Mutating a nanobody against a Fido domain-containing protein

The target is a Fido domain-containing protein from Lactobacillaceae, or possibly one domain of it: MRYLKAEELIAVNTAVLMGTAEKSRIHNAKGLASIIALPQQAFFDIEAYPEINEKIGIVFIKIINLHPFEDGNKRTAVMAAVIMAKLNGFQIDFSNHEIAELALRVAKTDESELNYEDVYVAFDQHLHQLG

The starting binder is a nanobody of 117 residues: QLQLVESGGGLVQAGGSMRLSCAASGSISKLYIGWHRQAPGKQRELVAAIRLSATNADDSVKGRFTISRDNTKNTVYLQMNSLKVEDTAVYYCARIVVRGEDPLPYWGQGTQVTVSS

The two are predicted to dock like this:
């Protein structure tokens, strides 16, 4: 299982802001560190996010909700999900509109009310093994 | 909302065996489920847990207690062997929901296990 490093996520944020007036800047360094660590979180020596769709899903949710960057967090979450899937032998088949709508739903829903499992299921339904 | 109902507790002599059941009102196949216990005057402690194919048990019960799941019956089991008096407690089944870094248990009602010498 290949996980994103902090410098890789910063590079993704830089890339999604290319051609805009916005510059890549860290807004929440503690949030960035948390996001990078979360897909490997375990309790009682049991993984909290054992499946690839859950690992991608928790990273996606937390980039949007913790705002690690000043700008481009939704776009960064989308691109990070695509890259994380590819690094692990999967391709995401959401249309651009579908994954953008998922990102907006996460952003507009209070985190205490967000159904994390719906996000995991959405990724599960759109992940395909590369072959 | 998922409901959890524990059963199978009772009185057992030291060295004996007992199986606890945790019946769920819906699918448990992908859920993080734990068995906890609370002895008189002590804090509630996690003794065994299951998530997908992964299981773990606390060192105090390892080798004696085994957690398992039957997805067709939506039921989690705790097989307790070689019971000791110190295993006397109320045993709780819980769904553990993880939202980022915080595990949040959602408890059943509990079942009493009493081990006599």
């Amino acid at each position: 299982m290949r996980y994103l490093k902090a410098e890789e996520l910063i590079a993704v944020n830089t890339a999604v802001l290319m051609g805009t007036a916005e510059k890549s800047r860290i807004h929440n360094a503690k949030g960035l560190a948390s996001i990078i660590a979360l897909p490997q979180q375990a309790f009682f020596d049991i993984e909290a996010y054992p499946e690839i769709n859950e690992k991608i899903g928790i990273v996606f949710i937390k980039i949007i909700n913790l705002h690690p960057f000043e700008d481009g967090n939704k776009r960064t979450a989308v691109m990070a999900a695509v890259i994380m899937a590819k690094l692990n032998g999967f391709q995401i088949d959401f249309s651009n509109h579908e994954i953008a709508e998922l990102a907006l739903r996460v952003a507009k829903t209070d985190e205490s009310e967000l159904n994390y499992e719906d996000v995991y299921v959405a990724f599960d339904q759109h992940l395909h093994q590369l072959g | 909302q998922l409901q959890l109902v524990e059963s199978g507790g009772g009185l057992v002599q030291a060295g004996g065996s007992m199986r606890l059941s945790c019946a769920a009102s819906g699918s448990i196949s992908k859920l993080y489920i734990g068995w906890h216990r609370q002895a008189p005057g002590k804090q509630r402690e996690l003794v065994a847990a299951i998530r997908l194919s992964a299981t773990n048990a606390d060192d105090s019960v390892k080798g004696r207690f085994t957690i398992s799941r039957d997805n067709t019956k939506n039921t989690v089991y705790l097989q307790m062997n070689s019971l000791k008096v110190e295993d006397t407690a109320v045993y709780y089944c819980a769904r553990i929901v993880v939202r980022g870094e915080d595990p949040l248990p959602y408890w059943g009602q509990g079942t009493q296990v009493t081990v006599s010498s």

Residues are numbered sequentially along each chain, without an antibody numbering scheme. The site centers on a target loop that presents the nonpolar surfaces of Phe43, Phe44, Ile46, Ala48, Tyr49 and Pro50. The target's Glu51 and Glu54 form an acidic edge that meets the binder's first two recognition loops, CDR1 and CDR2. The third, CDR3, reaches the target's stretch from Glu111 to Glu117. All structures and outcomes here are computed predictions, and none comes from an assay.

The first mutant carries p.Asp58Val, in CDR2, where the aspartate rests against the target's Phe44. Predicted affinity is essentially unchanged, so the starting design stays. Valine meets the same ring, while binder Tyr32 loses its packing against target Phe43. A more hydrophobic side chain seems to offer no net advantage here.

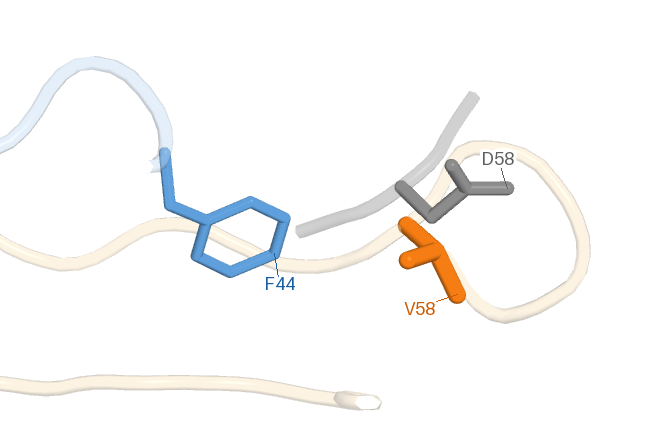
The p.Asp58Val mutation beside target Phe44, with the old side chain in gray, the new one in orange and the target in blue. These views use one predicted model apiece and draw its polar contacts as dashes; only those that persist from model to model count as bonds in the text.

The next mutant combines p.Ala49Val, p.Thr55Trp and p.Asn56Phe in CDR2. Binder Ala49 lies against target Phe44, and binder Thr55 grazes target Ile46. Binder Asn56 contacts both of those target residues and hydrogen-bonds to the Phe44 backbone. The predicted loss is large, and the mutant is dropped. It cannot be placed on the target reliably, so its contacts are unknown. The larger side chains may crowd the loop, and phenylalanine cannot supply the asparagine's hydrogen bond, but no single mutation can be blamed.

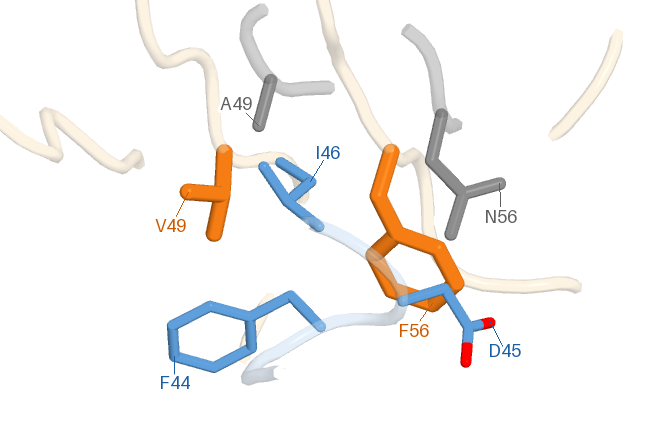
The p.Asn56Phe and p.Ala49Val mutations with target Phe44, Asp45 and Ile46.

In CDR1, p.Tyr32Phe removes the hydroxyl from a tyrosine that sits against target Phe43 and Ile46 and hydrogen-bonds to the Phe43 backbone. This is predicted to boost binding, and the mutant becomes the best design so far. The ring keeps its packing without the hydrogen bond. Elsewhere, binder Arg51 gains a hydrogen bond to the backbone of target Ala48. Binder Arg99 gains one from its own backbone to target Lys62 and loses one to the backbone of target Leu114. The ring appears to be what matters, perhaps because the hydroxyl's bond does not repay the cost of taking it out of water.

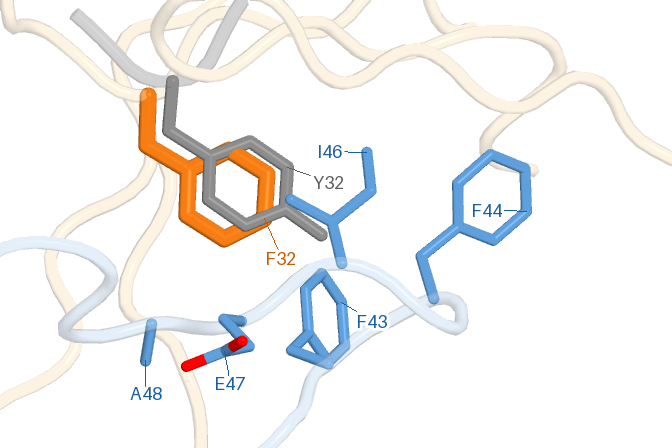
The p.Tyr32Phe mutation among target Phe43, Phe44, Ile46, Glu47 and Ala48.

The mutations p.Ala57Tyr, p.Glu101Ala and p.Pro105Tyr fall at the margins of the interface. Binder Ala57 brushes target Phe44, binder Glu101 brushes target Gln41, and binder Pro105 has no consistent partner. Predicted affinity increases, and all three are carried forward. Positions 57 and 101 keep their faint contacts, and the new Tyr105 just reaches target Phe43. Binder Val98 now packs against target Phe43, and binder Arg99 gains hydrogen bonding to the backbone of target Glu111. The benefit may be indirect, through a better-seated CDR3 or less negative charge near an acidic target, and it cannot be assigned to one mutation.

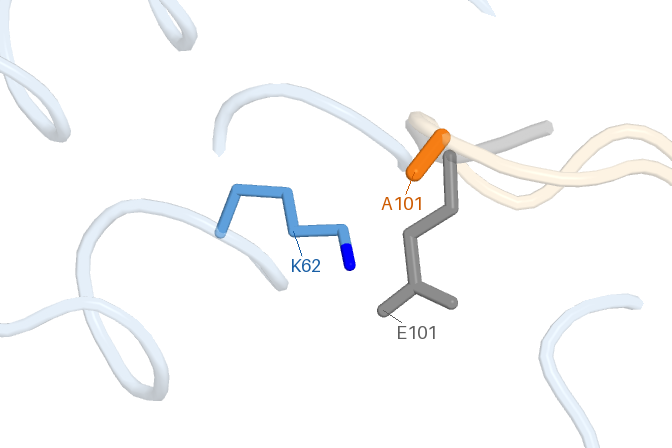
The p.Glu101Ala mutation with target Lys62.

Next comes p.Arg99Phe, in CDR3. In the best design so far, this arginine lies against target Tyr116, hydrogen-bonds to the backbones of target Glu111 and Leu114, and bonds through its own backbone to target Lys62. The mutation is predicted to diminish binding and is not kept. Phenylalanine retains only the Tyr116 contact. Binder Gly100 also loses its backbone hydrogen bond to target Tyr49, although binder Val98 picks up target Gln41. Arginine probably anchors the loop by donating hydrogen bonds to backbone carbonyls, which a phenyl ring cannot do.

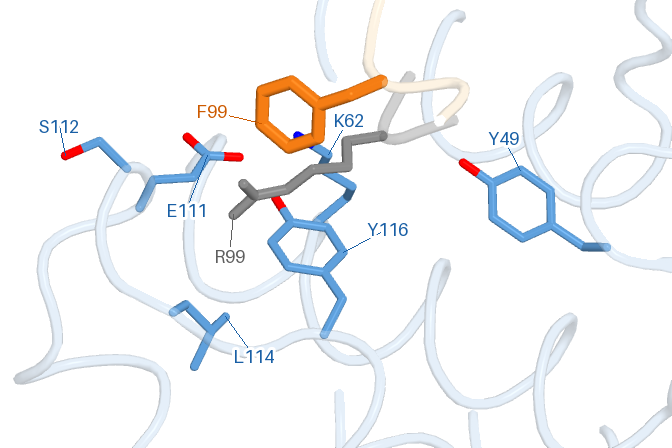
The p.Arg99Phe mutation with target Tyr49, Lys62, Glu111, Leu114 and Tyr116.

With p.Arg51Glu, a charge in CDR2 is reversed. The arginine lies along target Ile46 and Pro50, hydrogen-bonds to the backbone of target Ala48 and forms a salt bridge with target Glu54. Predicted affinity decreases sharply, and the arginine stays. No dependable bound arrangement emerges. A likely reason is that glutamate replaces attraction to target Glu54 with repulsion.

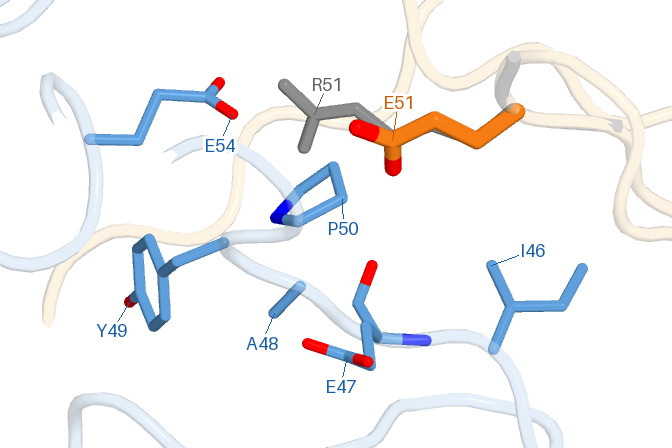
The p.Arg51Glu mutant laid onto the earlier design's pose, with target Ile46, Ala48, Pro50 and Glu54.

Another mutant changes CDR3 with p.Arg99Trp, p.Pro103Met and p.Tyr105Phe. Binder Arg99 engages target Lys62, Glu111, Leu114 and Tyr116, while binder Pro103 rests on target Phe43 and binder Tyr105 skims it. The result is a large predicted loss, and the mutant is set aside. Tryptophan leans on target Lys62 and Glu111 without the arginine's hydrogen bonds, whereas the new Met103 and Phe105 meet Phe43 much as their predecessors do. The missing bonds plausibly contribute, though replacing the rigid proline could also loosen the loop.

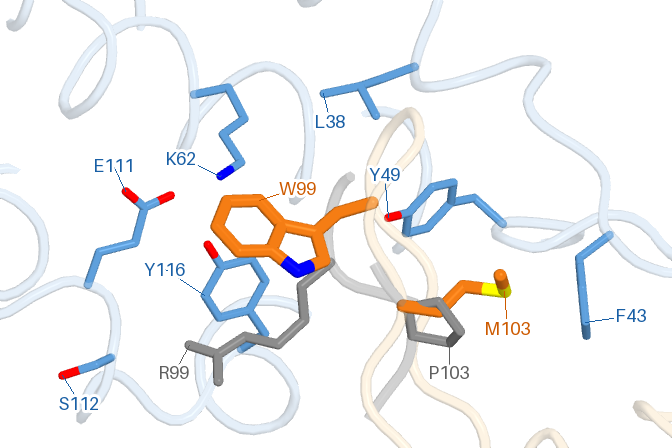
The p.Arg99Trp and p.Pro103Met mutations with target Phe43, Lys62, Glu111 and Tyr116.

The mutation p.Leu52Ile moves the branch point of a CDR2 side chain that touches target Pro50 and Glu51. Predicted binding holds level, and leucine is retained. Isoleucine makes the same contacts, suggesting that this spot accepts either shape.

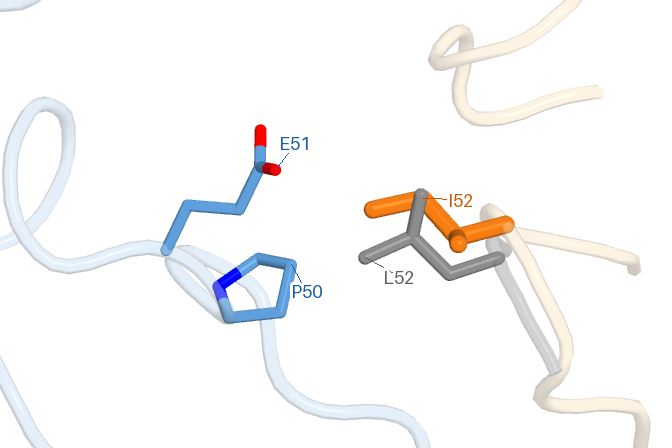
The p.Leu52Ile mutation beside target Pro50 and Glu51.

In p.Phe32Met, a flexible chain replaces the binder ring that sits against target Phe43 and Ile46. Predicted affinity decreases, so phenylalanine remains. Methionine reaches the same partners, but binder Leu52 loses contact with target Glu51, and binder Arg99 loses its backbone bond to target Lys62. Taken with the tyrosine comparison, this suggests a preference for a side chain that is both rigid and nonpolar.

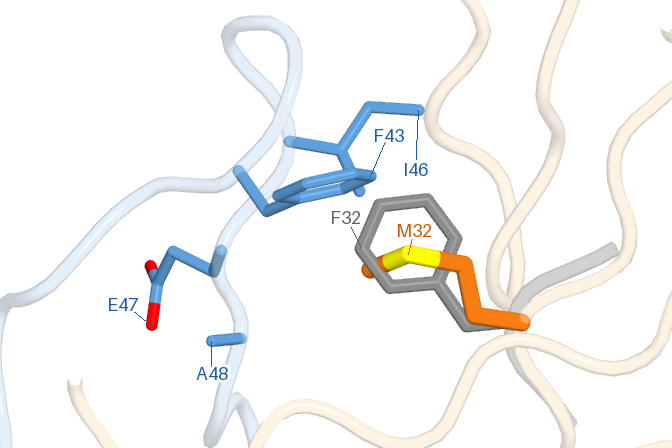
The p.Phe32Met mutation with target Phe43, Ile46, Glu47 and Ala48.

The mutation p.Val98Phe enlarges a CDR3 residue that contacts target Phe43 and Ala48 and hydrogen-bonds through its backbone to target Tyr49. It brings a predicted gain and joins the best design so far. Phenylalanine preserves those interactions and adds packing against Tyr49. The ring probably covers nonpolar surface that valine is too short to reach.

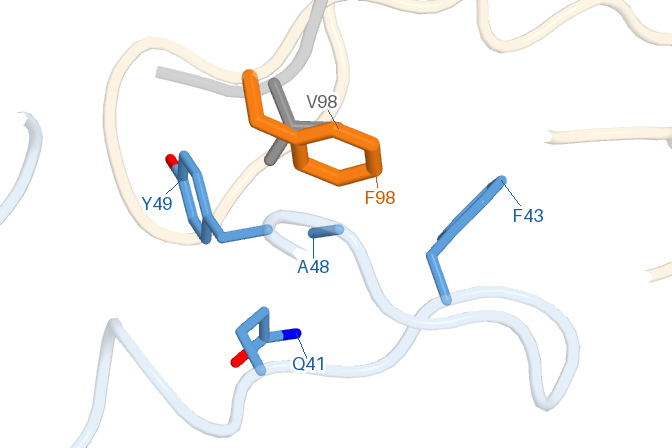
The p.Val98Phe mutation among target Gln41, Phe43, Ala48 and Tyr49.

The following mutant carries p.Phe98Pro, p.Arg99Lys and p.Pro103Ser. Binder Phe98 spans target Phe43, Ala48 and Tyr49, binder Arg99 holds its hydrogen bonds beside target Tyr116, and binder Pro103 meets Phe43. Together the mutations are predicted to diminish binding, and none is kept. The new Pro98 gives up Phe43, and its backbone bond shifts from Tyr49 to target Tyr120. Binder Lys99 keeps only the Tyr116 contact and Ser103 scarcely reaches Phe43, although binder Gly100 gains a backbone bond to target Gln41. Thinner coverage of Phe43 may matter, and positive charge alone does not seem to reproduce arginine's bonding.

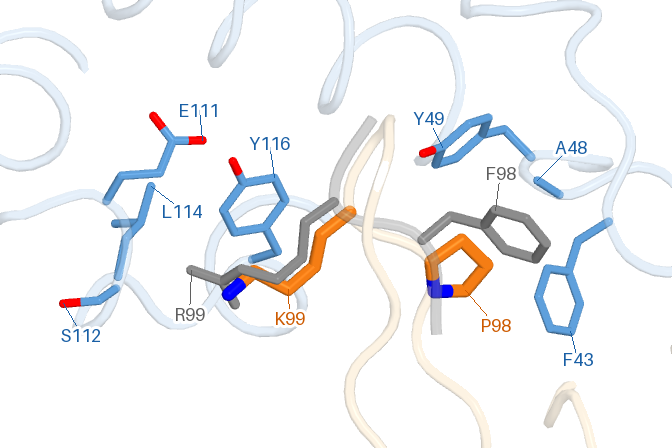
The p.Arg99Lys and p.Phe98Pro mutations with target Phe43, Ala48, Tyr49, Glu111, Leu114 and Tyr116.

Back in CDR2, p.Arg51Lys, p.Ser53Gly and p.Thr55Ile come together. Binder Arg51 pairs with target Glu54 and contacts the central loop, binder Ser53 has no stable contact, and binder Thr55 grazes target Ile46. There is no appreciable change in predicted affinity, and the best design so far stands. Lysine keeps the salt bridge and the packing against target Ile46 and Pro50, but lacks the bond to target Ala48. The other two positions remain peripheral. A long, positive side chain may therefore be enough at binder position 51.

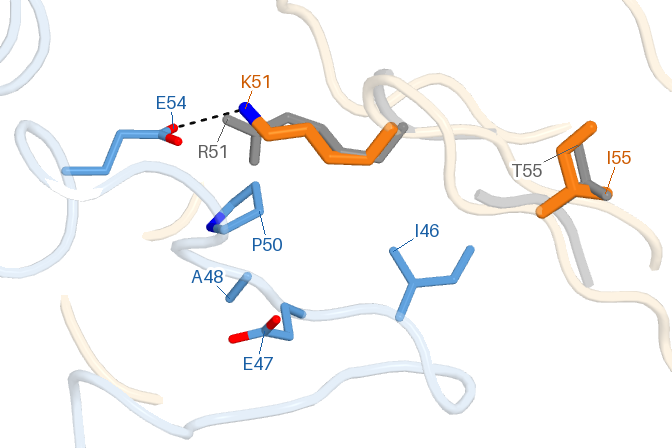
The p.Arg51Lys and p.Thr55Ile mutations with target Ile46, Ala48, Pro50 and Glu54.

The next combination is p.Phe32His, p.Phe98Lys and p.Gly100Trp. The two binder phenylalanines between them cover target Phe43, Ile46, Ala48 and Tyr49, and the glycine's backbone bonds to Tyr49. A steep predicted loss follows, and the mutant is discarded. Its position on the target is too uncertain to read contacts from. More polar side chains may suit this nonpolar patch poorly, and tryptophan may not fit where glycine does.

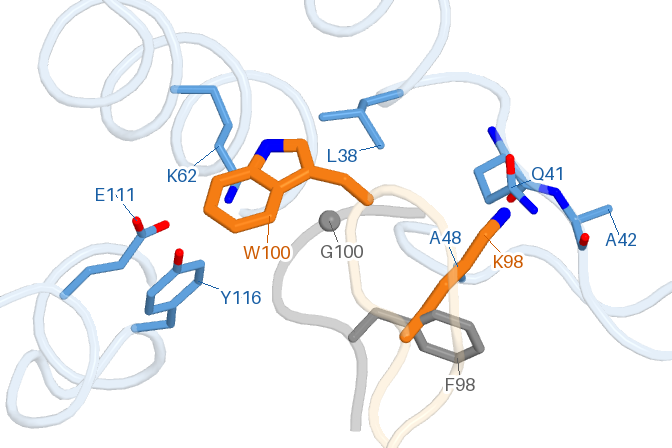
The p.Gly100Trp and p.Phe98Lys mutations laid onto the earlier design's pose, with target Leu38, Gln41, Ala48, Lys62 and Tyr116.

The mutations p.Arg51Met, p.Asn56Ile and p.Tyr57Leu make CDR2 less polar. Binder Arg51 supplies the salt bridge to target Glu54, binder Asn56 bonds to the backbone of target Phe44, and binder Tyr57 lightly touches that residue. Predicted affinity decreases greatly, and these mutations are left behind. No trustworthy complex is modelled. Methionine cannot form the salt bridge, nor can isoleucine's side chain form the hydrogen bond, so either loss or both could be responsible.

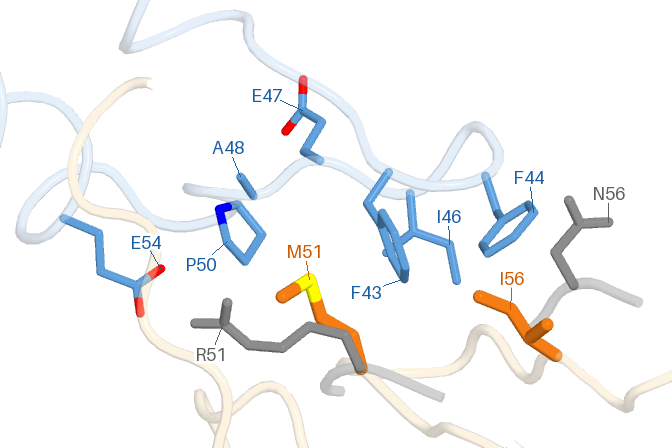
The p.Arg51Met and p.Asn56Ile mutations with target Phe44, Ile46, Ala48, Pro50 and Glu54.

A CDR3 mutant carries p.Ile96Tyr, p.Arg99Ile and p.Tyr105Gln. Binder Ile96 sits against target Phe43, binder Tyr105 brushes it, and binder Arg99 engages target Lys62, Glu111, Leu114 and Tyr116. The set is predicted to diminish binding and is not adopted. Contacts at positions 96 and 105 are much as before. The new Ile99 keeps the Lys62 bond and Tyr116 packing but loses the bonds to the Glu111 and Leu114 backbones. That loss is a plausible cause, since every replacement tried for this arginine shares it.

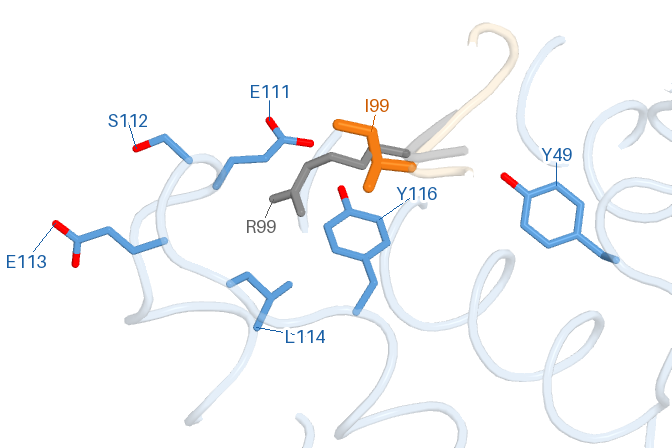
The p.Arg99Ile mutation with target Tyr49, Glu111, Leu114 and Tyr116.

Another mutant joins p.Ala49Val, p.Arg51Ile and p.Ala101Trp. Binder Ala49 abuts target Phe44, binder Arg51 pairs with target Glu54, and binder Ala101 makes glancing contact with target Leu38 and Gln41. The predicted loss is large, and the best design so far is retained. The mutant has no reliable placement on the target. Removing the salt bridge is one likely cause, but added bulk at binder position 49 or 101 could also interfere.

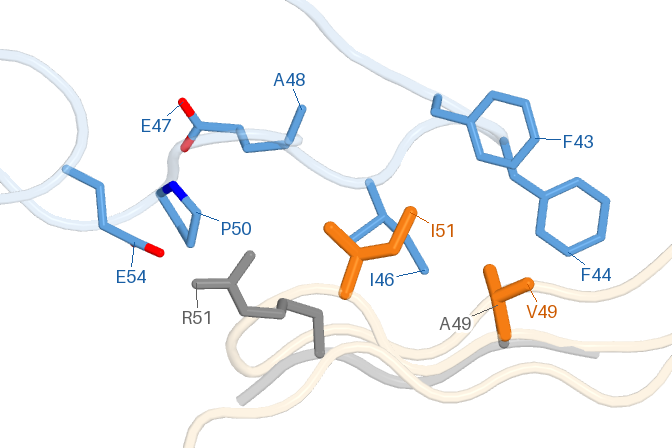
The p.Arg51Ile and p.Ala49Val mutations laid onto the earlier design's pose, with target Phe44, Ile46, Pro50 and Glu54.

The best design overall carries p.Tyr32Phe, p.Ala57Tyr, p.Val98Phe, p.Glu101Ala and p.Pro105Tyr. It shows a large predicted gain over the starting nanobody, and its interface is modelled with confidence.

Its sequence is: QLQLVESGGGLVQAGGSMRLSCAASGSISKLFIGWHRQAPGKQRELVAAIRLSATNYDDSVKGRFTISRDNTKNTVYLQMNSLKVEDTAVYYCARIVFRGADPLYYWGQGTQVTVSS

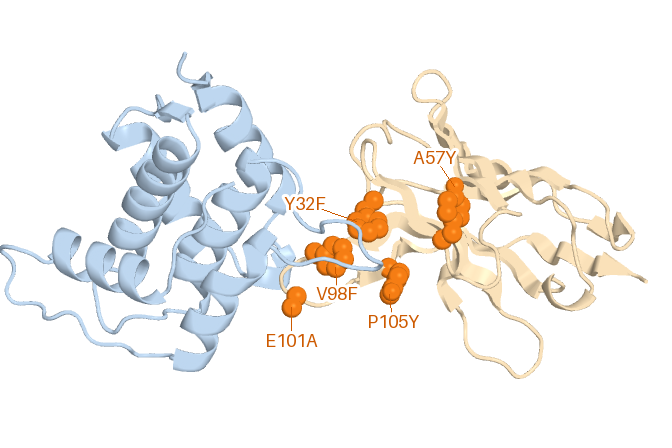
The whole final complex, with the target in pale blue, the binder in pale orange and the side chains that differ from the start as orange spheres.

The predictions favor a binder that covers the target's nonpolar loop while keeping specific polar anchors. Phenylalanine is preferred at binder position 32, over tyrosine or methionine, and at position 98, over valine. These rings surround target Phe43 together with binder Leu46, Ile96 and Pro103. Binder position 99 favors arginine, apparently for its hydrogen bonds to the backbones of target Glu111 and Leu114. Binder position 51 favors a positive charge facing target Glu54, with lysine seemingly an acceptable substitute for arginine. Salt bridges from binder Lys30 to target Glu51 and from binder Arg95 to target Glu117 are also present, though no mutant tests them.

Beside target Phe44, the predictions support keeping the binder's small Ala49 and hydrogen-bonding Asn56, with the caution that these change only alongside other mutations. The same caution applies to keeping binder Gly100 and Pro103, and to the favorable set of Tyr57, Ala101 and Tyr105. Binder positions 52 and 58 tolerate the substitutions tried. The changes to avoid are a negative charge at position 51 and loss of the arginine at 99, and probably also a nonpolar residue at 51, polar residues at 32 and 98, and extra bulk at 49, 56 or 100.